The starting design is a 116-residue nanobody (VHH) posed against a PadR-like family protein from Thomasclavelia, a transcriptional regulator; the target chain shown may be one domain of it. Every structure and every ranking described here is computed from modelled interfaces, not measured at the bench. Residues are numbered sequentially along each chain, so nanobody numbers may differ from the usual antibody schemes.

Target sequence: MAREQYQRLTEPMFYLLLTVIEENHGYAMMQDIQMLSHNRVKVGNGTMYNLLDRFMNDGIIELTGVEARKKYYKITSKGLELLKQERRLLKQQIDDSDFLEK

Starting nanobody sequence: EVQLVESGGGLVQAGGSLRLSCAASGSISNFVVMGWYRQAPGKQRVVVASISSGGTTYYSNSVKGRFTISRDNAKNTVYLQMNSLKPEDTAVYYCWLFLRSGRSYWGQGTQVTVSS

The predicted pose of the binder on its target:
């Protein structure tokens, strides 16, 4: 029986995972999150480090290398499944609330 | 692999206009977001404007009403029309692109200098 441990991703988690579908590093990820979200989502260094550590511990992302003192990360298949699940839930909510658009 | 080439920068007097172009050398049919950020001397890079594949736009408060971002999908190009330019708009302007592959790209930048 599956537990609902990762029932939902927060908005910062969602955008962070988008930025590591291809290999990426912390500073570039912060910039990509800002641009992708049209400057709505900003993740500071402390929050970024905490999310990266948690995601690595949970097998959602993996460290793929270190080059020029930068740590590089990439999403795992588990992480991609969580991201796709969140996307499906968001789509359901949009569909369920379609009557709000006139 | 995609290369981004900015053009249209230069020197202009306050109140003038410039149009920046960012042409992609490879296919961007699967782009998610394109946009511009700028960096003034000694300052951090800041987002100026962005546009999604669905047409949603964002403008920073400092440029809203003066700048317009647009794209020509057939030419794989994004534009930044800059009107009513102020000395505060002086910066290096960088084009940025994010593809559905999850890969981002940016160009080498183009200098915009607004004299008073």

In the starting model, the nanobody covers a helix of the target and the loop after it, and reaches a second loop with its CDR3. The helix supplies Q31, D32, Q34, M35 and L36, the loop after it H38 and N39, and the second loop I21 and E22, close to L18 at the end of another helix. On the binder, V33 in CDR1 lies against target L36 and H38. In CDR2, S50 hydrogen-bonds to H38, while Y58 stacks against H38 and N39 and hydrogen-bonds to N39. The CDR3 brings W96, which covers D32, M35 and L36 and hydrogen-bonds to D32; F98, against L36; R103, in a salt bridge with E22; and S104, hydrogen-bonded to D32. Framework residues Y37 and V47 rest on M35, and W106 on Q31.

The first step combines V33I in CDR1 with S50H and T56N in CDR2. It ranks far worse than the baseline, which stays as it was. In the baseline, V33 touches L36 and H38, S50 hydrogen-bonds to H38, and T56 only grazes H38. With the edits, the model finds no placement it trusts for any of the three. Histidine is much bulkier than serine, so crowding near H38 may contribute, but the three edits cannot be separated.

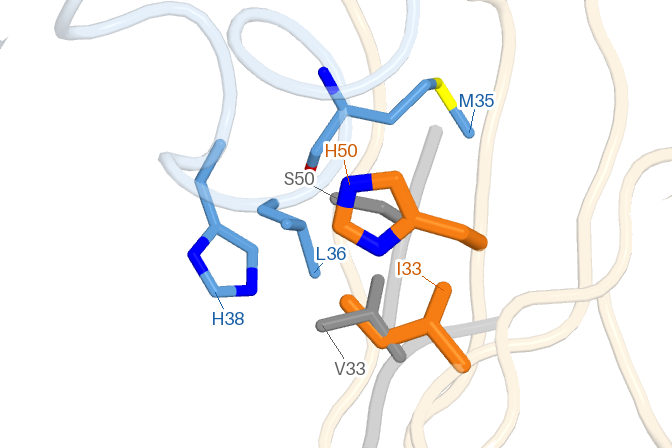
V33I and S50H near target residues M35, L36 and H38, with the old side chains in gray, the new ones in orange and the target in blue. Dashes in these pictures mark polar contacts in a single prediction; some don't hold up in repeat predictions, and the text doesn't count them.

The next step is R103Y, in CDR3. It is predicted to be deleterious, and the baseline is kept. R103 forms a salt bridge with target E22. Tyrosine carries no positive charge and cannot replace that pairing, which probably explains the loss; the model offers no reliable placement for the new side chain.

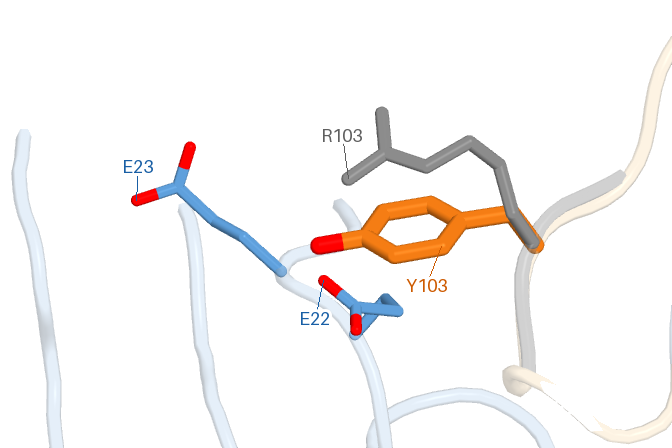
R103Y laid onto the earlier design's pose, with target residues E22 and E23.

S101R, two positions earlier in the same loop, ranks better than the baseline and is carried forward. S101 merely brushes I21 and E22, whereas R101 lies against E22 and forms a salt bridge with it. A positive charge facing an acidic residue is a plausible source of the gain. S50 also comes to rest on M35.

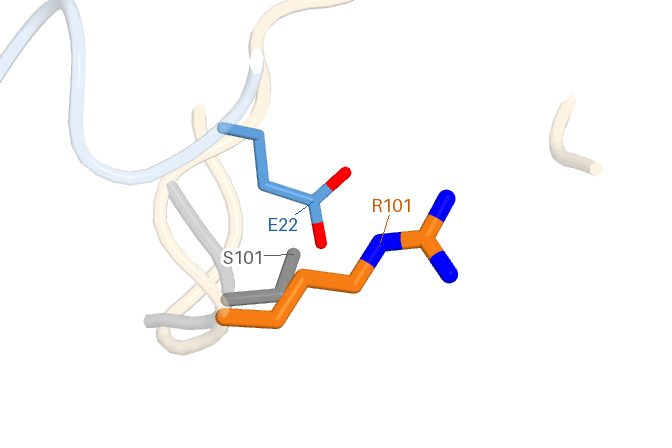
S101R beside target residue E22.

The following step joins T56F and T57I in CDR2 with R101G in CDR3. The trio is predicted to be beneficial and becomes the new baseline. F56 keeps the contact with H38 that T56 already has in this baseline, now through a larger aromatic surface, while I57 has no lasting contact with the target. G101 gives up the salt bridge to E22 and only skims I21 and E22, but R103 now pairs with E22 instead. The acidic residue therefore keeps a positive partner, which may be why losing R101 is tolerated. S50 loses its contact with M35, and the gain cannot be assigned to any one edit.

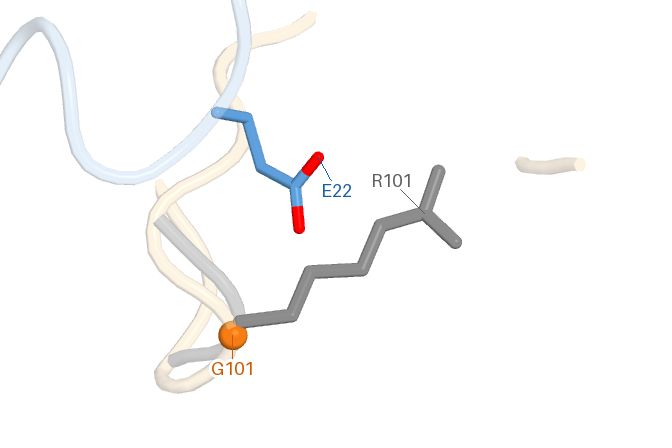
R101G beside target residue E22.

Y58K, in CDR2, ranks far worse, so the baseline stands. Y58 packs against H38 and N39 and hydrogen-bonds to N39. Lysine has no aromatic ring to lay against these residues and brings a positive charge, a likely reason for the drop. Its own position is not modelled with confidence.

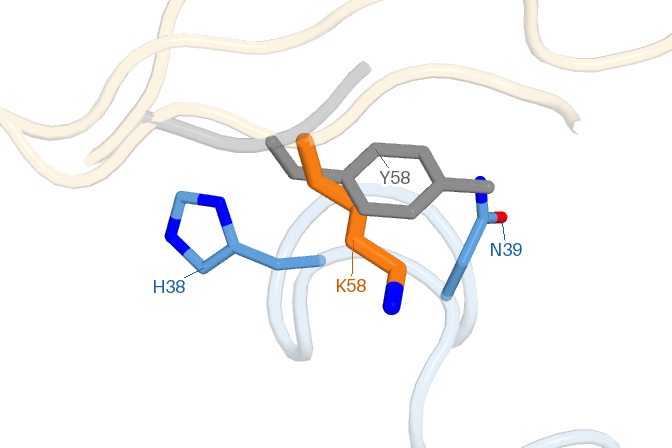
Y58K near target residues H38 and N39.

G54D, also in CDR2, ranks better than the baseline and is carried forward. Neither G54 nor D54 makes a lasting contact with the target, and the only recorded change elsewhere is that R103 no longer packs against E22. The contacts do not explain this gain.

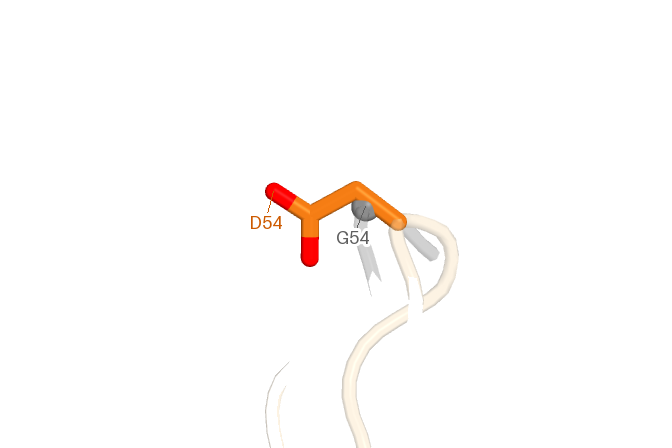
G54D in CDR2, with no target residue close enough to be drawn.

F98I, in CDR3, is predicted to be strongly deleterious, and the baseline is unchanged. F98 sits on L36 of the helix. Isoleucine is also hydrophobic, but it is smaller and lacks the flat ring, so it may cover L36 less well. The model does not place it reliably.

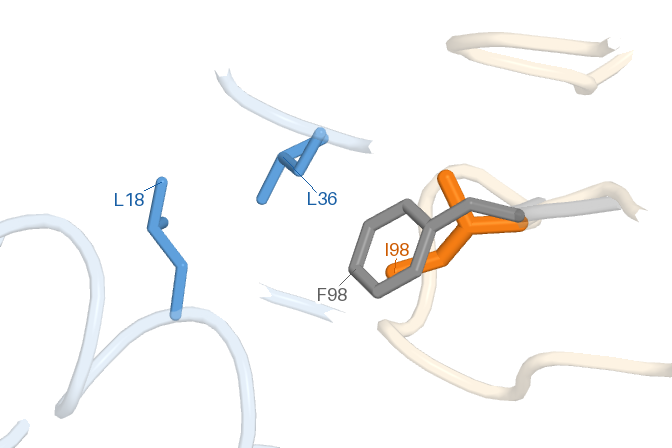
F98I near target residues L18 and L36.

Three CDR1 edits come together next: V32F, V33W and G35M. The set ranks worse than the baseline, which is retained. V33 touches M35, L36 and H38 in the baseline; W33 keeps only H38. M35 of the binder, replacing a glycine that hardly meets the target, gains contact with target M35 and H38, while F32 has no steady contact. Around them, Y37 loses its packing on Q31 and its side-chain hydrogen bond to the backbone of Q31, and V47 leaves Q34. The backbones of R45 and V47 gain hydrogen bonds to Q34 and N39. Larger side chains here seem to disturb neighboring contacts, though which edit matters most is unclear.

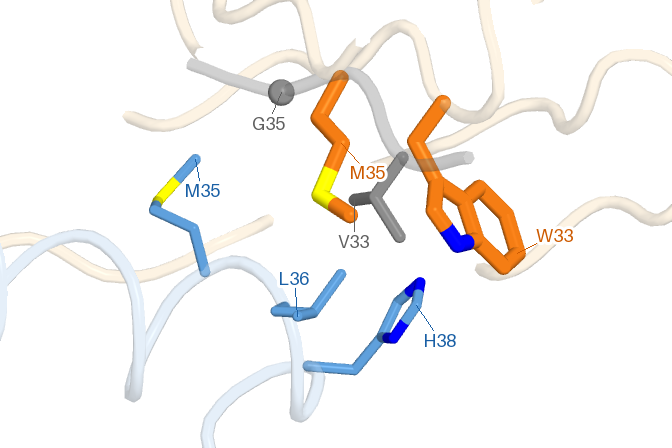
V33W and G35M near target residues M35, L36 and H38.

The step with V33I, F56T and G101S ranks far worse, and the baseline remains. I33 keeps H38 but loses M35 and L36. T56 drops the contact that F56 makes with H38, and S101 grazes I21 and E22 just as G101 does. Y37 no longer packs on Q31, nor Y58 on N39; R45 now rests on Q31, and the backbone of V47 hydrogen-bonds to N39. The lost hydrophobic and aromatic contacts fit the poor ranking, but they cannot be traced to a single edit.

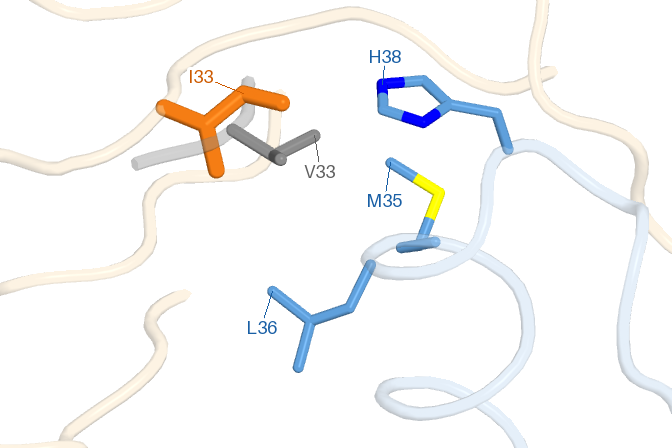
V33I near target residues M35, L36 and H38.

S52A and Y58L in CDR2, tried with G101S in CDR3, are together predicted to be strongly deleterious; the baseline holds. S52 and G101 are marginal contacts, while Y58 packs on H38 and N39 and hydrogen-bonds to N39. Leucine is hydrophobic but has no hydroxyl group with which to keep that bond, a possible reason for the loss. None of the three new residues is placed with confidence.

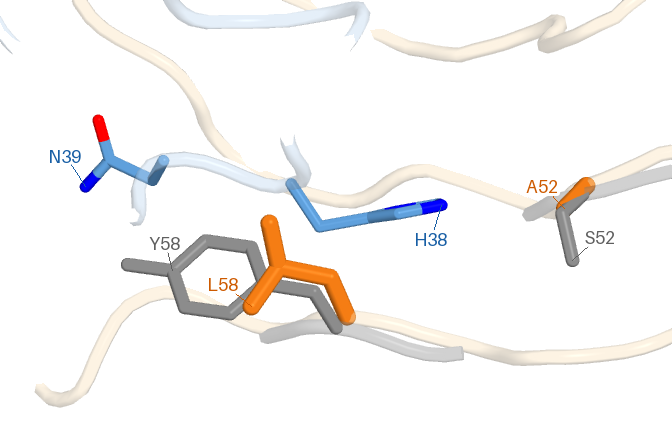
Y58L and S52A laid onto the earlier design's pose, with target residues H38 and N39.

S52T, F56T and G101S, taken together, rank far worse than the baseline, so none is adopted. T56 again loses the contact of F56 with H38, T52 loses the slight touch of S52, and S101 still only grazes I21 and E22. V33 also comes away from H38. Much of the recorded loss centers on H38, where threonine offers less surface than phenylalanine, but the edits are not tested separately.

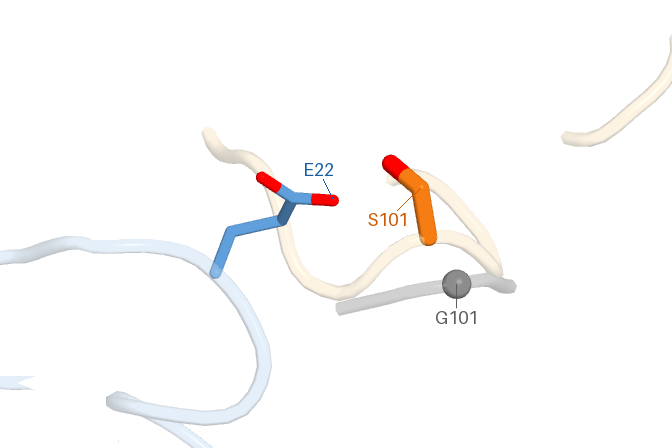
G101S near target residue E22.

S50Y, I51F and F56W, all in CDR2, make a step that ranks far worse, and the baseline is kept. S50 packs on M35 and hydrogen-bonds to H38, I51 barely reaches H38, and F56 packs on it. No trusted position emerges for any of the replacements. All three are larger than the residues they replace, so crowding is a reasonable suspicion, with no way to say which one causes it.

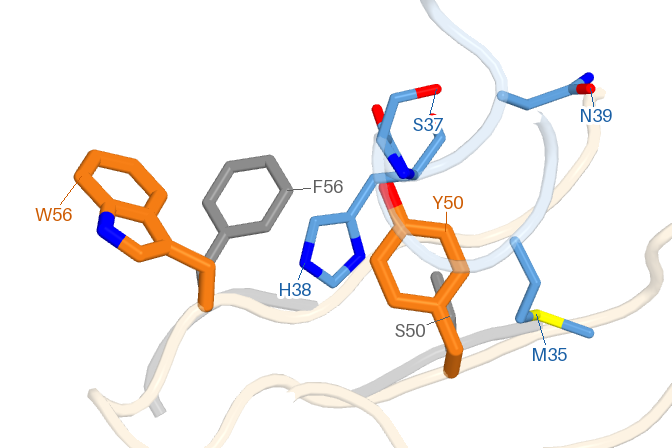
S50Y and F56W laid onto the earlier design's pose, with target residues M35, S37, H38 and N39.

G35W in CDR1, F56N in CDR2 and S104Y in CDR3 form a set predicted to be strongly deleterious; the baseline is unchanged. G35 just touches M35, F56 packs on H38, and S104 hydrogen-bonds to D32. All three replacements lack a dependable placement. Tryptophan is far larger than glycine and may not fit, but this set alone cannot divide the blame.

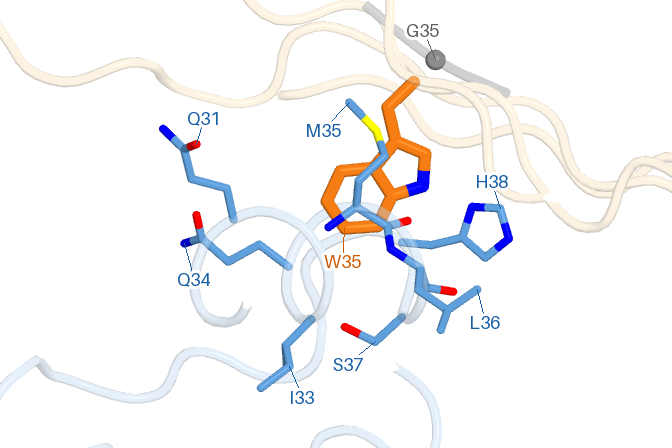
G35W laid onto the earlier design's pose, with target residues Q31, I33, Q34, M35, L36, S37 and H38.

G35D, a single edit, ranks far worse than the baseline, which stays in place. G35 makes only slight contact with M35. Aspartate adds both bulk and a negative charge beside a hydrophobic methionine, a poor match that may account for the result. Its pose is uncertain.

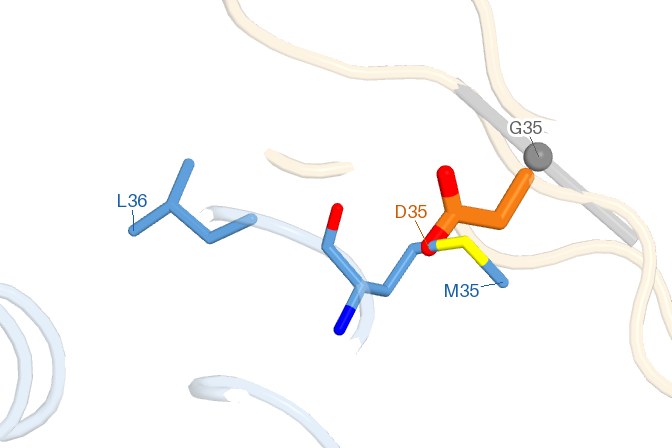
G35D laid onto the earlier design's pose, with target residues M35 and L36.

G35W, now on its own, also ranks far worse, and the baseline is retained. This shows that the tryptophan is enough by itself to spoil the predicted interface, whatever F56N and S104Y add to the earlier set. Its size is the likely problem where glycine only skims M35, although the model gives no firm position for it.

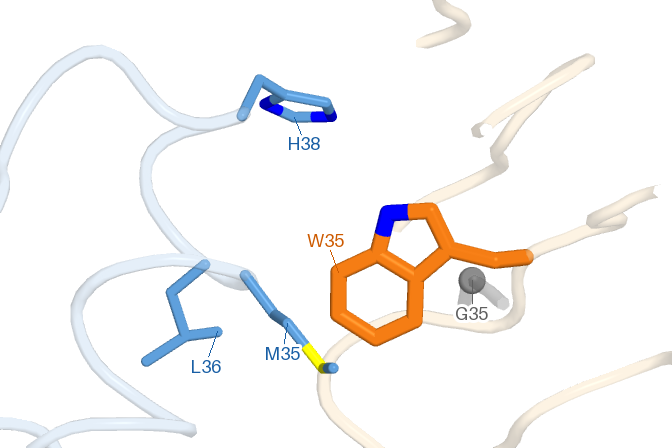
G35W near target residues M35, L36 and H38.

S50Q, in CDR2, is predicted to be strongly deleterious, and the baseline stands. S50 rests on M35 and hydrogen-bonds to H38. Glutamine is also polar and able to hydrogen-bond, so its greater length is the more likely fault. The model does not settle on a pose for it.

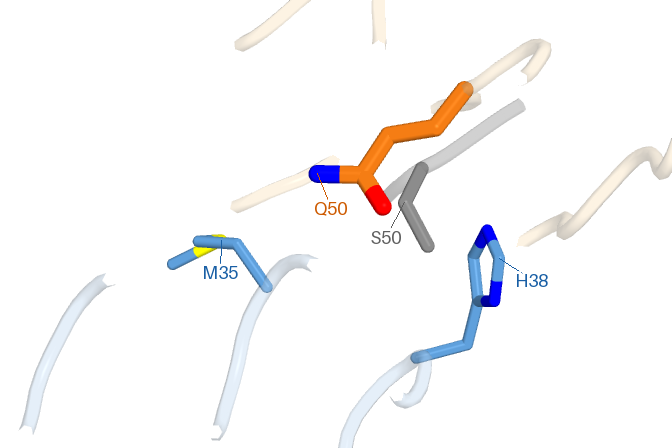
S50Q near target residues M35 and H38.

G35A, F56L and G102A, one edit in each CDR, are combined in a step that ranks far worse than the baseline; none is carried forward. G35 lightly touches M35, F56 packs on H38, and G102 grazes L18, I21 and E22. The replacements are not placed reliably. Leucine lacks the aromatic ring of phenylalanine, which may matter at H38, but the shares of the three edits remain unknown.

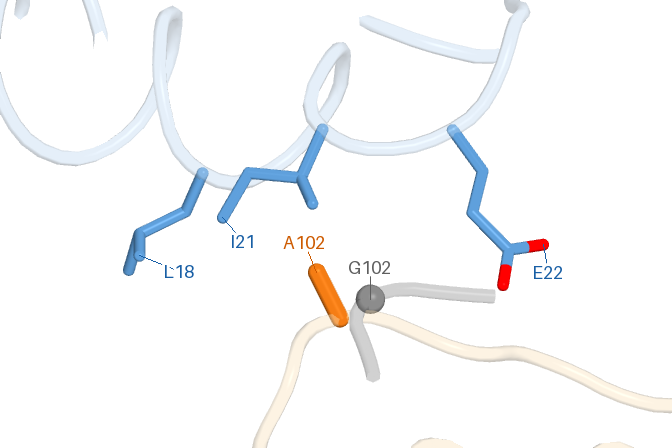
G102A near target residues L18, I21 and E22.

The best design overall is the one reached with G54D. It differs from the start by G54D, T56F, T57I and S101G, and it ranks far better than the starting design, with moderate confidence in its modelled interface.

Final nanobody sequence: EVQLVESGGGLVQAGGSLRLSCAASGSISNFVVMGWYRQAPGKQRVVVASISSDGFIYYSNSVKGRFTISRDNAKNTVYLQMNSLKPEDTAVYYCWLFLRGGRSYWGQGTQVTVSS

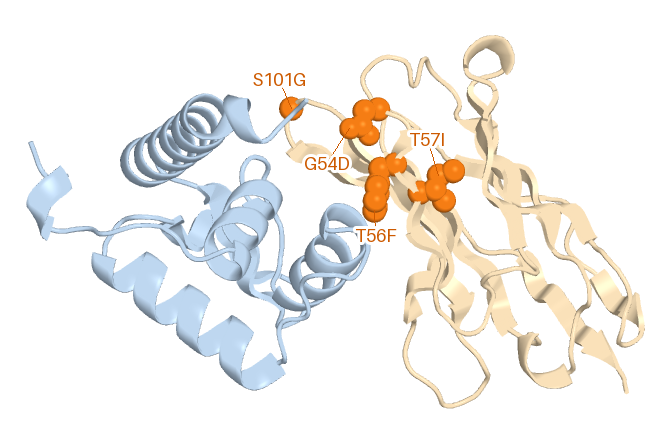
The whole final complex, with the target in pale blue, the binder in pale orange, and the side chains that differ from the start as orange spheres.

What the predictions favor on this target is a mostly hydrophobic and aromatic surface over M35, L36 and H38, edged by a few polar and charged contacts. Position 98 calls for phenylalanine against L36, since isoleucine alone ranks far worse. Position 58 calls for tyrosine, which serves both H38 and N39; lysine fails alone, and leucine fails in a set. W96, never edited, spans D32, M35 and L36.

Small residues are favored where the binder runs close to the target. At position 35, glycine is best kept: aspartate and tryptophan each fail alone, and alanine and methionine fail in company. At position 50, serine suits M35 and H38; glutamine fails alone, and histidine and tyrosine fail in sets. Valine at position 33 is also the safer choice, though isoleucine and tryptophan are tried only alongside other edits.

E22 wants a positive partner. R103 provides it, and tyrosine there ranks worse. Arginine at position 101 helps when added alone, yet glycine replaces it within a set that ranks better still, so a second arginine does not appear essential. Phenylalanine at position 56 gives H38 an aromatic neighbor, and every set that replaces it ranks far worse, but its own share is never isolated. Aspartate at position 54 is favored for reasons the contacts do not show. The main things to avoid are bulk at positions 35 and 50, loss of the aromatic rings at 58 and 98, and loss of the positive charge facing E22.